# Reading a nanobody interface with a DUF4936 protein

The starting design is a nanobody (VHH) set against a mostly helical surface of a DUF4936 domain-containing protein from Burkholderiales.

Target sequence: MQMSQQWFIYYRIRAEDQAEVIQAVRAFQSALCERWPGLMAQVLRRADRQSELLTLMETYEFEPDRVADDPAWSAGGLPRDIEHAALTLAPWLQSARHTEEFVPCV

Starting nanobody: QVQLVESGGGLVQAGDSLRLACAASGITGELILMGWFRQAPGKEREYIARISGANNKAYYADSVKGRYTISRDNAKNTAYLQMNSLKPEDTANYYCAAITRILVGTTPIPILYWGQGTQVTVSS

Structure prediction before any mutation:
């Protein structure tokens, strides 16, 4: 059984910045997917009522048949690349970026 | 080549005001925001304020809200940070940041630039 690690990164932004931030995230997610074959990435918005602040979530995972113990990402390559790419978001962030890592249940 | 040059730092006493400036030159593409960060010795770089290039709307970190004002002169591509009621805790190296957006083909690419920093020291 292959295990595929998933990463969920969430943070807050101001609602009026939504279009700019999502564009920036999609740009660096596209670049990450080119660098990491089989990487799938999304950006989501928490379904909130009206608010000045929004929660965005980035998701990252590899295609189902990817070997979970790939030395590249177990050595911290992908998480490091994600955070480096996301430095561009710094002026828009209203909170820290919170990272959660999950693996499938056996 | 994009360059950001900060000025206006110095030594002041608690309660004083100081105004920082950040001049951006060599801009290619669209300058979509400018902002200020600071880093005290032994601490991580802290977000302070930013201003959107399009609508000049400003936002502030809670730590400085009500004491600092960011503004921008779009004709000069210069951002200013007016710092009032300075406290010893505001002592830090202050960095300007800017995001430009360029097109690579049809894809908009944001690029973050940093200045060299200007030291602000607030004595009690």
């Amino acid at each position: 059984m292959q295990m595929s690690q998933q990463w969920f990164i969430y943070y807050r932004i101001r609602a009026e910045d939504q279009a700019e931030v999502i564009q920036a995230v999609r740009a660096f997610q596209s670049a990450l997917c080119e660098r990491w074959p089989g990487l799938m990435a999304q950006v989501l918005r928490r379904a909130d009522r009206q608010s000045e602040l929004l929660t965005l979530m980035e998701t990252y995972e590899f295609e189902p048949d990817r070997v979970a113990d790939d030395p590249a990402w177990s050595a911290g390559g992908l998480p490091r690349d994600i955070e480096h790419a996301a430095l561009t978001l710094a002026p828009w962030l209203q909170s820290a970026r919170h990272t959660e890592e999950f693996v499938p249940c056996v | 080549q994009v360059q950001l040059v900060e000025s206006g730092g110095g030594l002041v006493q608690a309660g004083d005001s100081l105004r920082l400036a950040c001049a951006a030159s060599g801009i290619t593409g669209e300058l979509i925001l400018m902002g200020w960060f600071r880093q005290a010795p032994g601490k991580e770089r802290e977000y302070i304020a930013r201003i959107s290039g399009a609508n000049n709307k400003a936002y502030y970190a809670d730590s400085v809200k009500g004491r600092y004002t960011i503004s921008r002169d779009n004709a000069k591509n210069t951002a200013y940070l007016q710092m009032n009621s300075l406290k010893p805790e505001d002592t830090a190296n202050y960095y300007c940041a800017a995001i430009t957006r360029i097109l690579v083909g049809t894809t908009p690419i944001p690029i973050l630039y940093w200045g060299q920093g200007t030291q602000v020291t607030v004595s009690s």

Numbering runs sequentially along each chain, with no antibody scheme. The nanobody's I32 and L33 (CDR1), F37 (framework) and I99 (CDR3) gather around the target's A90, P91 and W92. In CDR2, R50, K57 and Y59 meet the target's charged R14, E16 and D17. CDR3 also reaches target residues E20, Q23, A24 and T88.

All structures and binding outcomes here are computed, and none has been checked by experiment. Each variant makes a replacement in the nanobody and is compared with the reference, the best design so far.

## CDR3 and CDR1 contacts

Problem: R101 in CDR3 forms a salt bridge with the target's E20. What does R101Y do?

Solution: It is predicted to diminish binding, and no reliable pose emerges. Tyrosine has no positive charge to offer the glutamate, which may explain the loss.

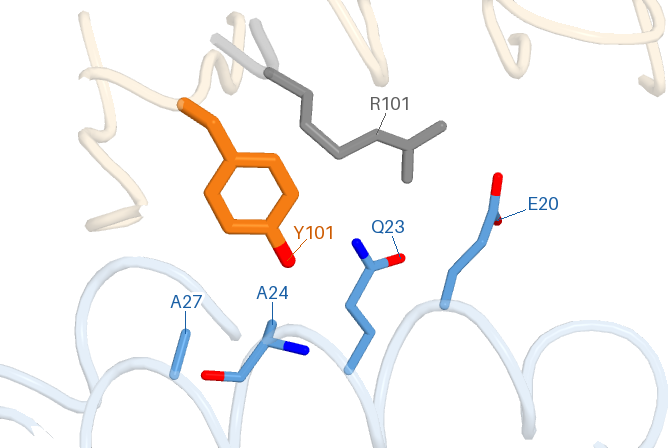
R101Y near target E20, Q23, A24 and A27, with the old side chain gray, the new one orange and target residues blue. Dashes in these pictures mark polar contacts in a single prediction; a bond that most other predictions lack is treated as absent in the text.

Problem: P110 in CDR3 rests against the target's A24 and T88. How does P110D fare?

Solution: Predicted binding diminishes, and the placement becomes uncertain. A carboxylate is costly to bury and probably suits this weakly polar spot poorly.

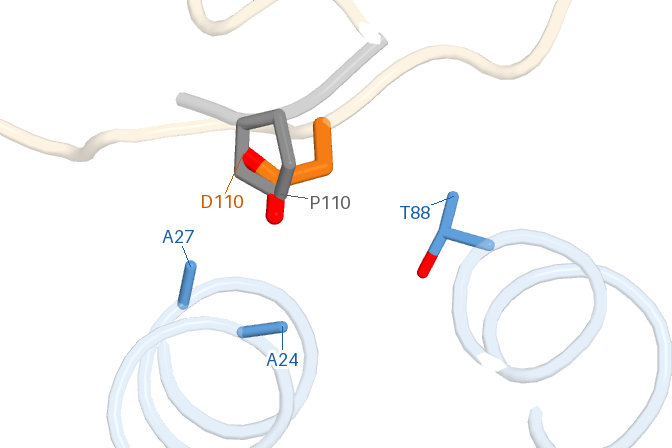
P110D with target A24, A27 and T88.

Problem: L33 in CDR1 nestles against the target's P91 and W92. What follows from L33F?

Solution: This replacement is predicted to diminish binding and leaves the pose unresolved. Phenylalanine is also hydrophobic, so its larger, rigid shape is the likelier problem.

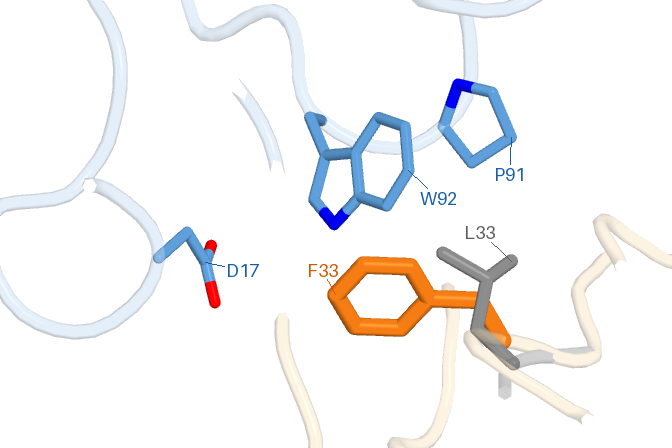
L33F overlaid on the reference pose, with target D17, P91 and W92.

Problem: L112 in CDR3 lies against the target's T88. What is the effect of L112N?

Solution: The variant is predicted to diminish binding, with no dependable docking. A polar amide presumably covers the threonine's methyl group less well than leucine does.

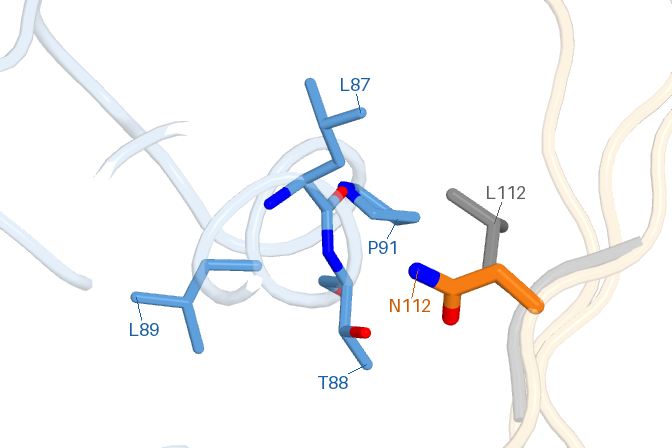
L112N overlaid on the reference pose, with target L87, T88, L89 and P91.

Problem: How does R101Q, at the arginine paired with the target's E20, compare?

Solution: It too is predicted to diminish binding, and its pose is uncertain. Glutamine can hydrogen-bond but is neutral like tyrosine, suggesting that the charge matters in this design.

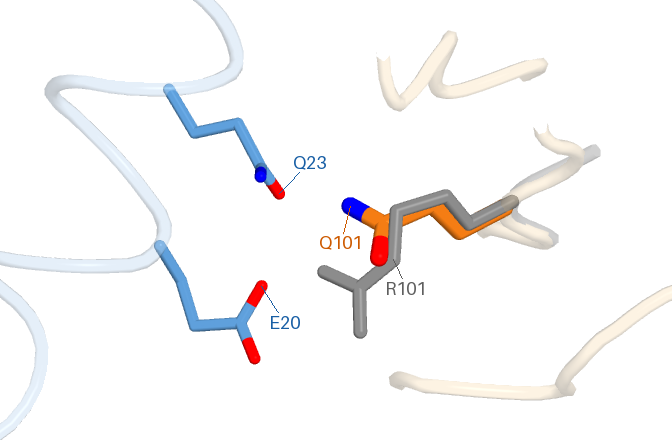
R101Q overlaid on the reference pose, with target E20 and Q23.

Problem: L33Y places tyrosine where leucine meets the target's P91 and W92. What happens?

Solution: The prediction is diminished binding, without a settled pose. As with phenylalanine, the ring may not fit the space. The starting design remains the reference.

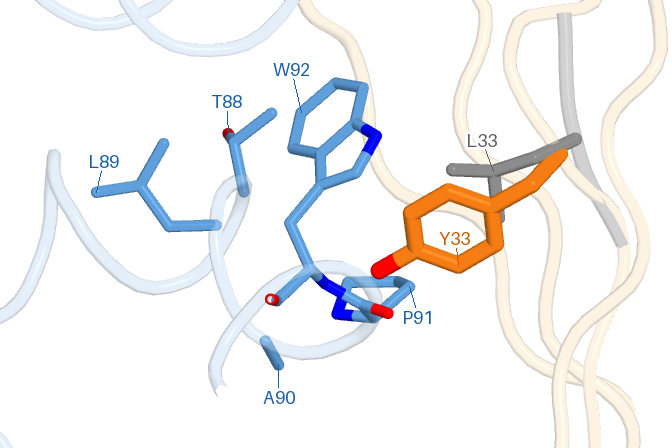
L33Y overlaid on the reference pose, with target residues T88 through W92.

## CDR2 and the charged patch

Problem: S52 in CDR2 has no consistent contact with the target. What does S52N do?

Solution: It is predicted to boost binding greatly and becomes the reference. N52 only grazes the target's D17. Its amide might complement that acid or steady the loop, but so faint a contact does not explain the size of the gain.

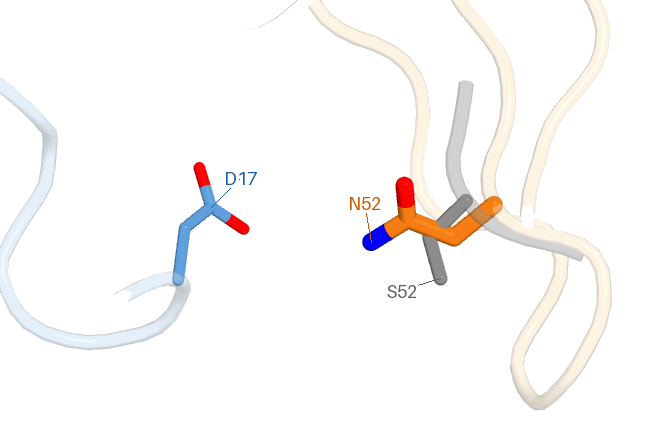
S52N with target D17.

Problem: R50 in CDR2 forms a salt bridge with the target's D17, packs against P91 and hydrogen-bonds to its backbone, while lying near the like-charged R14. How does R50Y fare?

Solution: Predicted binding diminishes sharply, and no convincing pose remains. Arginine's link between the acidic patch and P91 apparently outweighs any repulsion from R14.

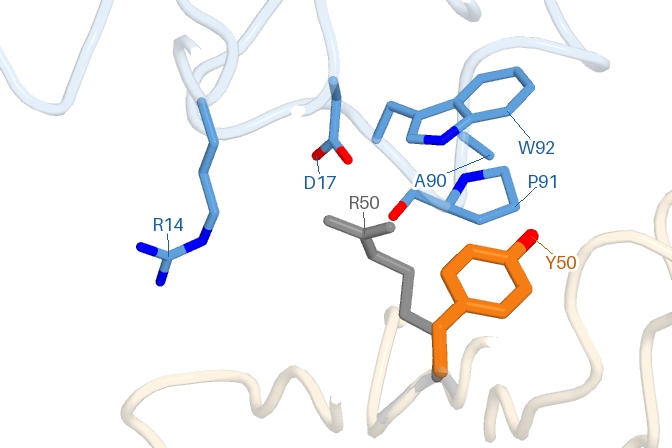
R50Y overlaid on the reference pose, with target R14, D17, A90, P91 and W92.

Problem: Y59 in CDR2 lies against the target's R14 and E16 and hydrogen-bonds to E16. What follows from Y59V?

Solution: The replacement is predicted to diminish binding. V59 keeps only the R14 contact, although the nanobody's K57 now packs against E16. Valine is probably too short to span both target side chains.

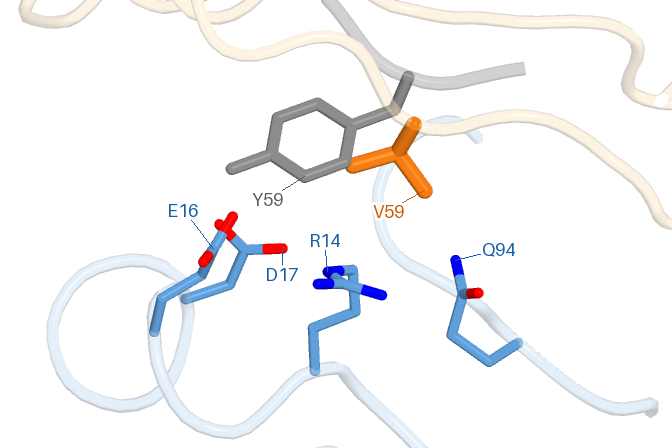
Y59V with target R14, E16, D17 and Q94.

## Around the target's A24, T88, P91 and W92

Problem: L33I swaps the leucine beside the target's P91 and W92 for its isomer. What is the result?

Solution: Binding is predicted to diminish greatly, with no trustworthy pose. Isoleucine matches leucine in size but branches nearer the backbone, so exact shape seems to count here.

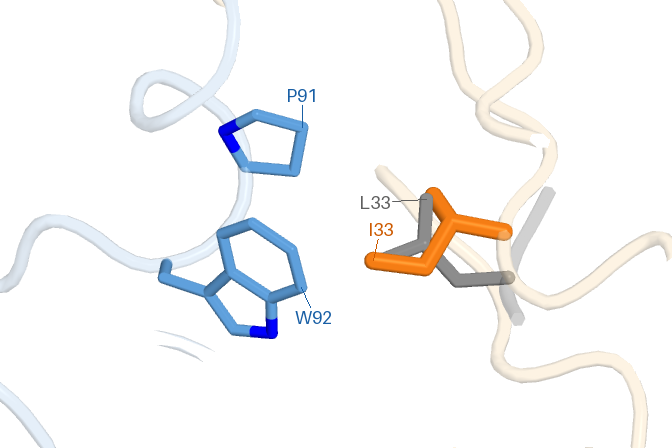
L33I with target P91 and W92.

Problem: With N52 in the reference, L112 still touches the target's T88. How does L112N perform in this setting?

Solution: It is predicted to diminish binding steeply, again without a secure pose. The preference for a nonpolar side chain here appears to persist.

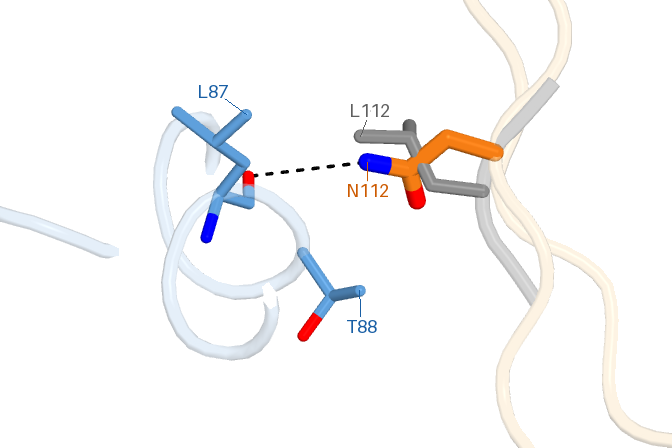
L112N with target L87 and T88.

Problem: In the present reference, P110 rests on the target's A24. What does P110D do here?

Solution: A large drop in binding is predicted, and the pose is again unresolved. Aspartate offers alanine little nonpolar surface and may also be repelled by the target's nearby E20.

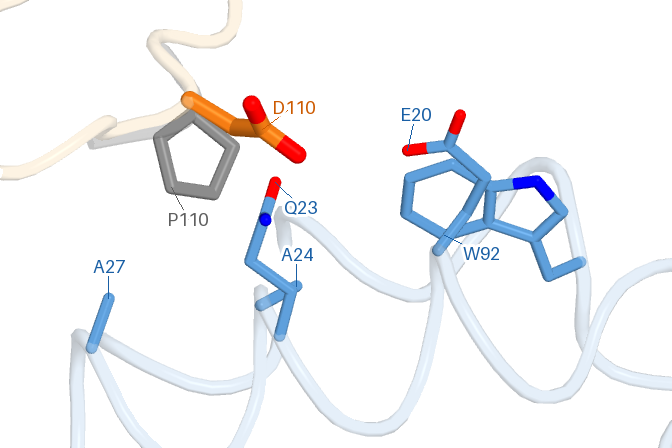
P110D overlaid on the reference pose, with target E20, Q23, A24, A27 and W92.

## Beside the target's R14 and E16

Problem: Y59N puts an amide in place of the tyrosine that covers the target's R14 and E16 and hydrogen-bonds to the latter. How does it compare?

Solution: This variant is predicted to diminish binding. N59 touches only R14. The nanobody's R50 gains a salt bridge with E16 but loses its packing and hydrogen bond to P91, while K57 gains packing on E16 and L112 on P91. As with valine, a short side chain seems unable to stand in for the ring.

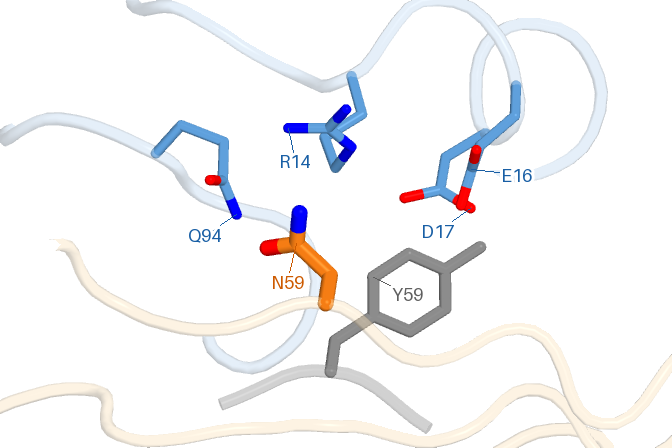
Y59N with target R14, E16, D17 and Q94.

Problem: Y59F removes the hydroxyl from that same tyrosine, which hydrogen-bonds to the target's E16. What happens?

Solution: It is predicted to boost binding and joins N52 in the reference. F59 lies against both R14 and E16, without the hydrogen bond. Together with valine and asparagine, this suggests that the ring's reach is what counts. Why losing the hydroxyl helps is unclear from the contacts.

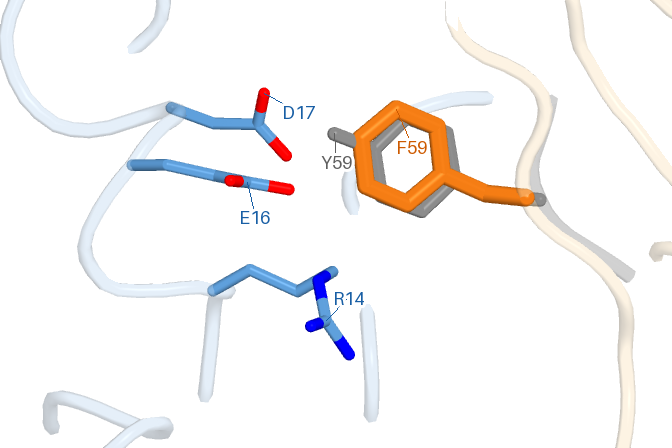
Y59F with target R14, E16 and D17.

## CDR1 and CDR3 along the target's helices

Problem: I32 in CDR1 now just brushes the target's E20 and W92. What is the effect of I32P?

Solution: Predicted binding diminishes markedly, and no reliable placement is found. Such light contacts hardly account for that. Proline restricts the backbone and may distort the loop that also carries L33.

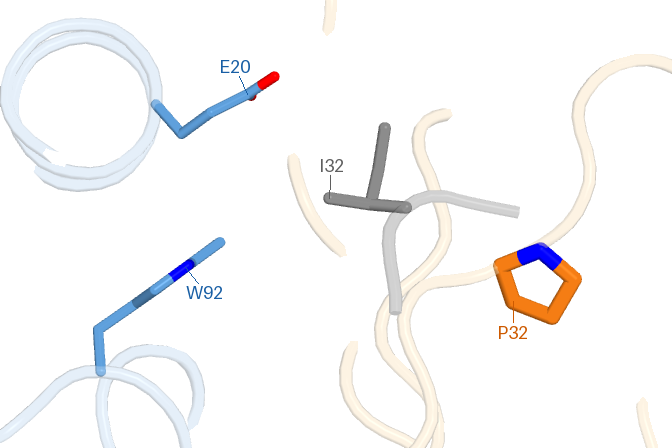
I32P overlaid on the reference pose, with target E20 and W92.

Problem: P108 in CDR3 sits against the target's Q23. How does P108Q fare?

Solution: Predicted binding is about unchanged, so the reference keeps proline. Q108 makes a backbone hydrogen bond with Q23, while the nanobody's R101 loses its hydrogen bond to that residue. The changes may roughly cancel.

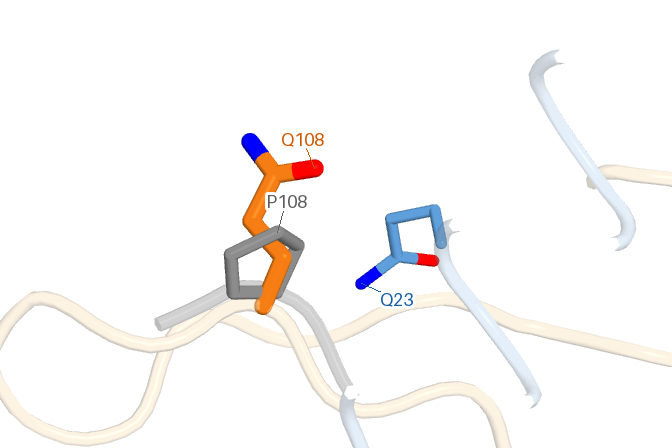
P108Q with target Q23.

Problem: P110W puts tryptophan where proline touches the target's A24. What follows?

Solution: The replacement is predicted to boost binding and is carried forward. W110 lies across Q23, A24 and A27 and hydrogen-bonds to E20. The nanobody's I32 gains packing on E20, while R101 loses its hydrogen bond to Q23 and P108 its packing there. The small alanines probably leave room for a broad ring, and the indole NH can donate to the glutamate that aspartate would repel.

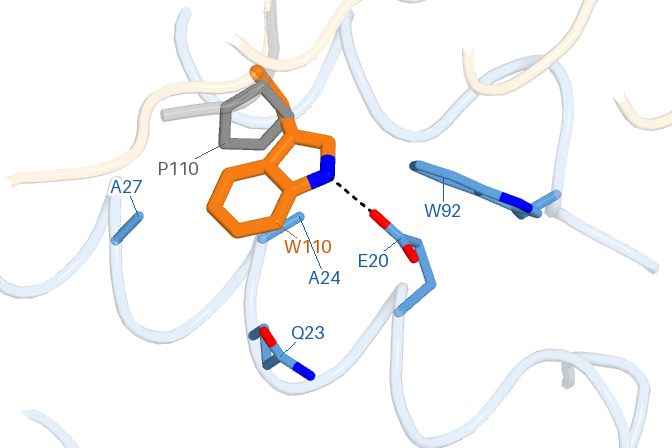
P110W with target E20, Q23, A24, A27 and W92.

Problem: I99 in CDR3 contacts the target's P91 and W92. What does I99L do?

Solution: It is predicted to leave binding much the same and is not kept. L99 touches W92 but not P91, and the nanobody's I32 loses its packing on W92. This position seems to accept either isomer, unlike position 33.

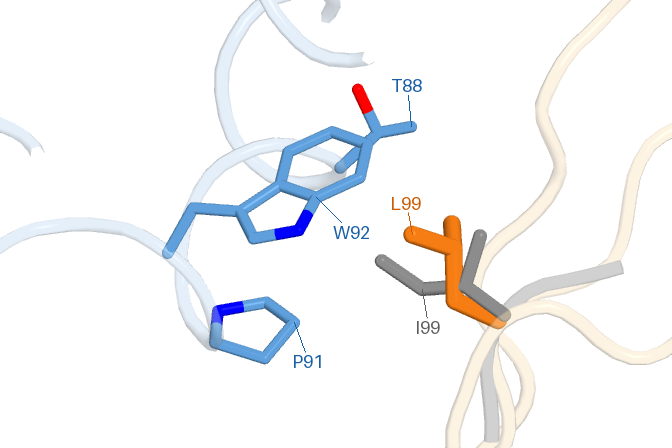
I99L with target T88, P91 and W92.

Problem: In the reference carrying N52, F59 and W110, L33 still meets the target's P91 and W92. How does L33F compare?

Solution: It is predicted to diminish binding greatly. F33 touches both residues, and the nanobody's I99 gains contact with T88, so the contacts alone do not explain the loss. A poorer fit than leucine's would be consistent with all the replacements tried here.

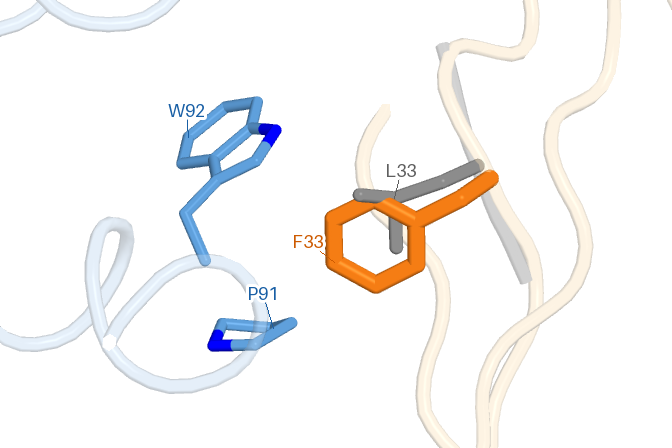
L33F with target P91 and W92.

## The whole interface

The best design combines S52N, Y59F and P110W. It is predicted to bind far better than the starting nanobody, with a confidently modelled interface.

Final nanobody: QVQLVESGGGLVQAGDSLRLACAASGITGELILMGWFRQAPGKEREYIARINGANNKAFYADSVKGRYTISRDNAKNTAYLQMNSLKPEDTANYYCAAITRILVGTTPIWILYWGQGTQVTVSS

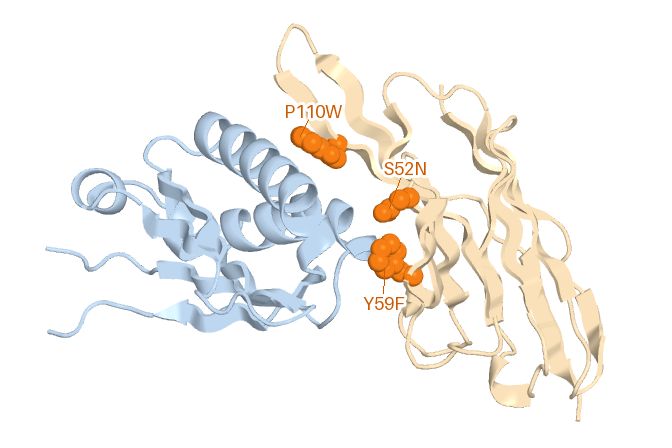
The final complex, with the target pale blue, the nanobody pale orange and side chains that differ from the start as orange spheres.

The predictions favor a nonpolar cover over the target's T88, A90, P91 and W92, supplied by the nanobody's I32, L33, F37, I99 and L112. Position 33 prefers leucine to isoleucine or aromatic rings, while position 99 accepts leucine or isoleucine.

At the charged patch, they favor R50 linking the target's D17 and P91, asparagine at nanobody position 52, and phenylalanine at 59 across the target's R14 and E16. The nanobody's K57 pairs with E16, though no variant tests it.

Along the target's E20 to A27, they favor tryptophan at nanobody position 110, with proline or glutamine at 108. Arginine is preferred at 101 in the starting design, although it is not among the final design's main contacts.

The nanobody replacements to avoid, by these predictions, are proline at 32, tyrosine at 50, short side chains at 59, tyrosine or glutamine at 101, aspartate at 110 and asparagine at 112.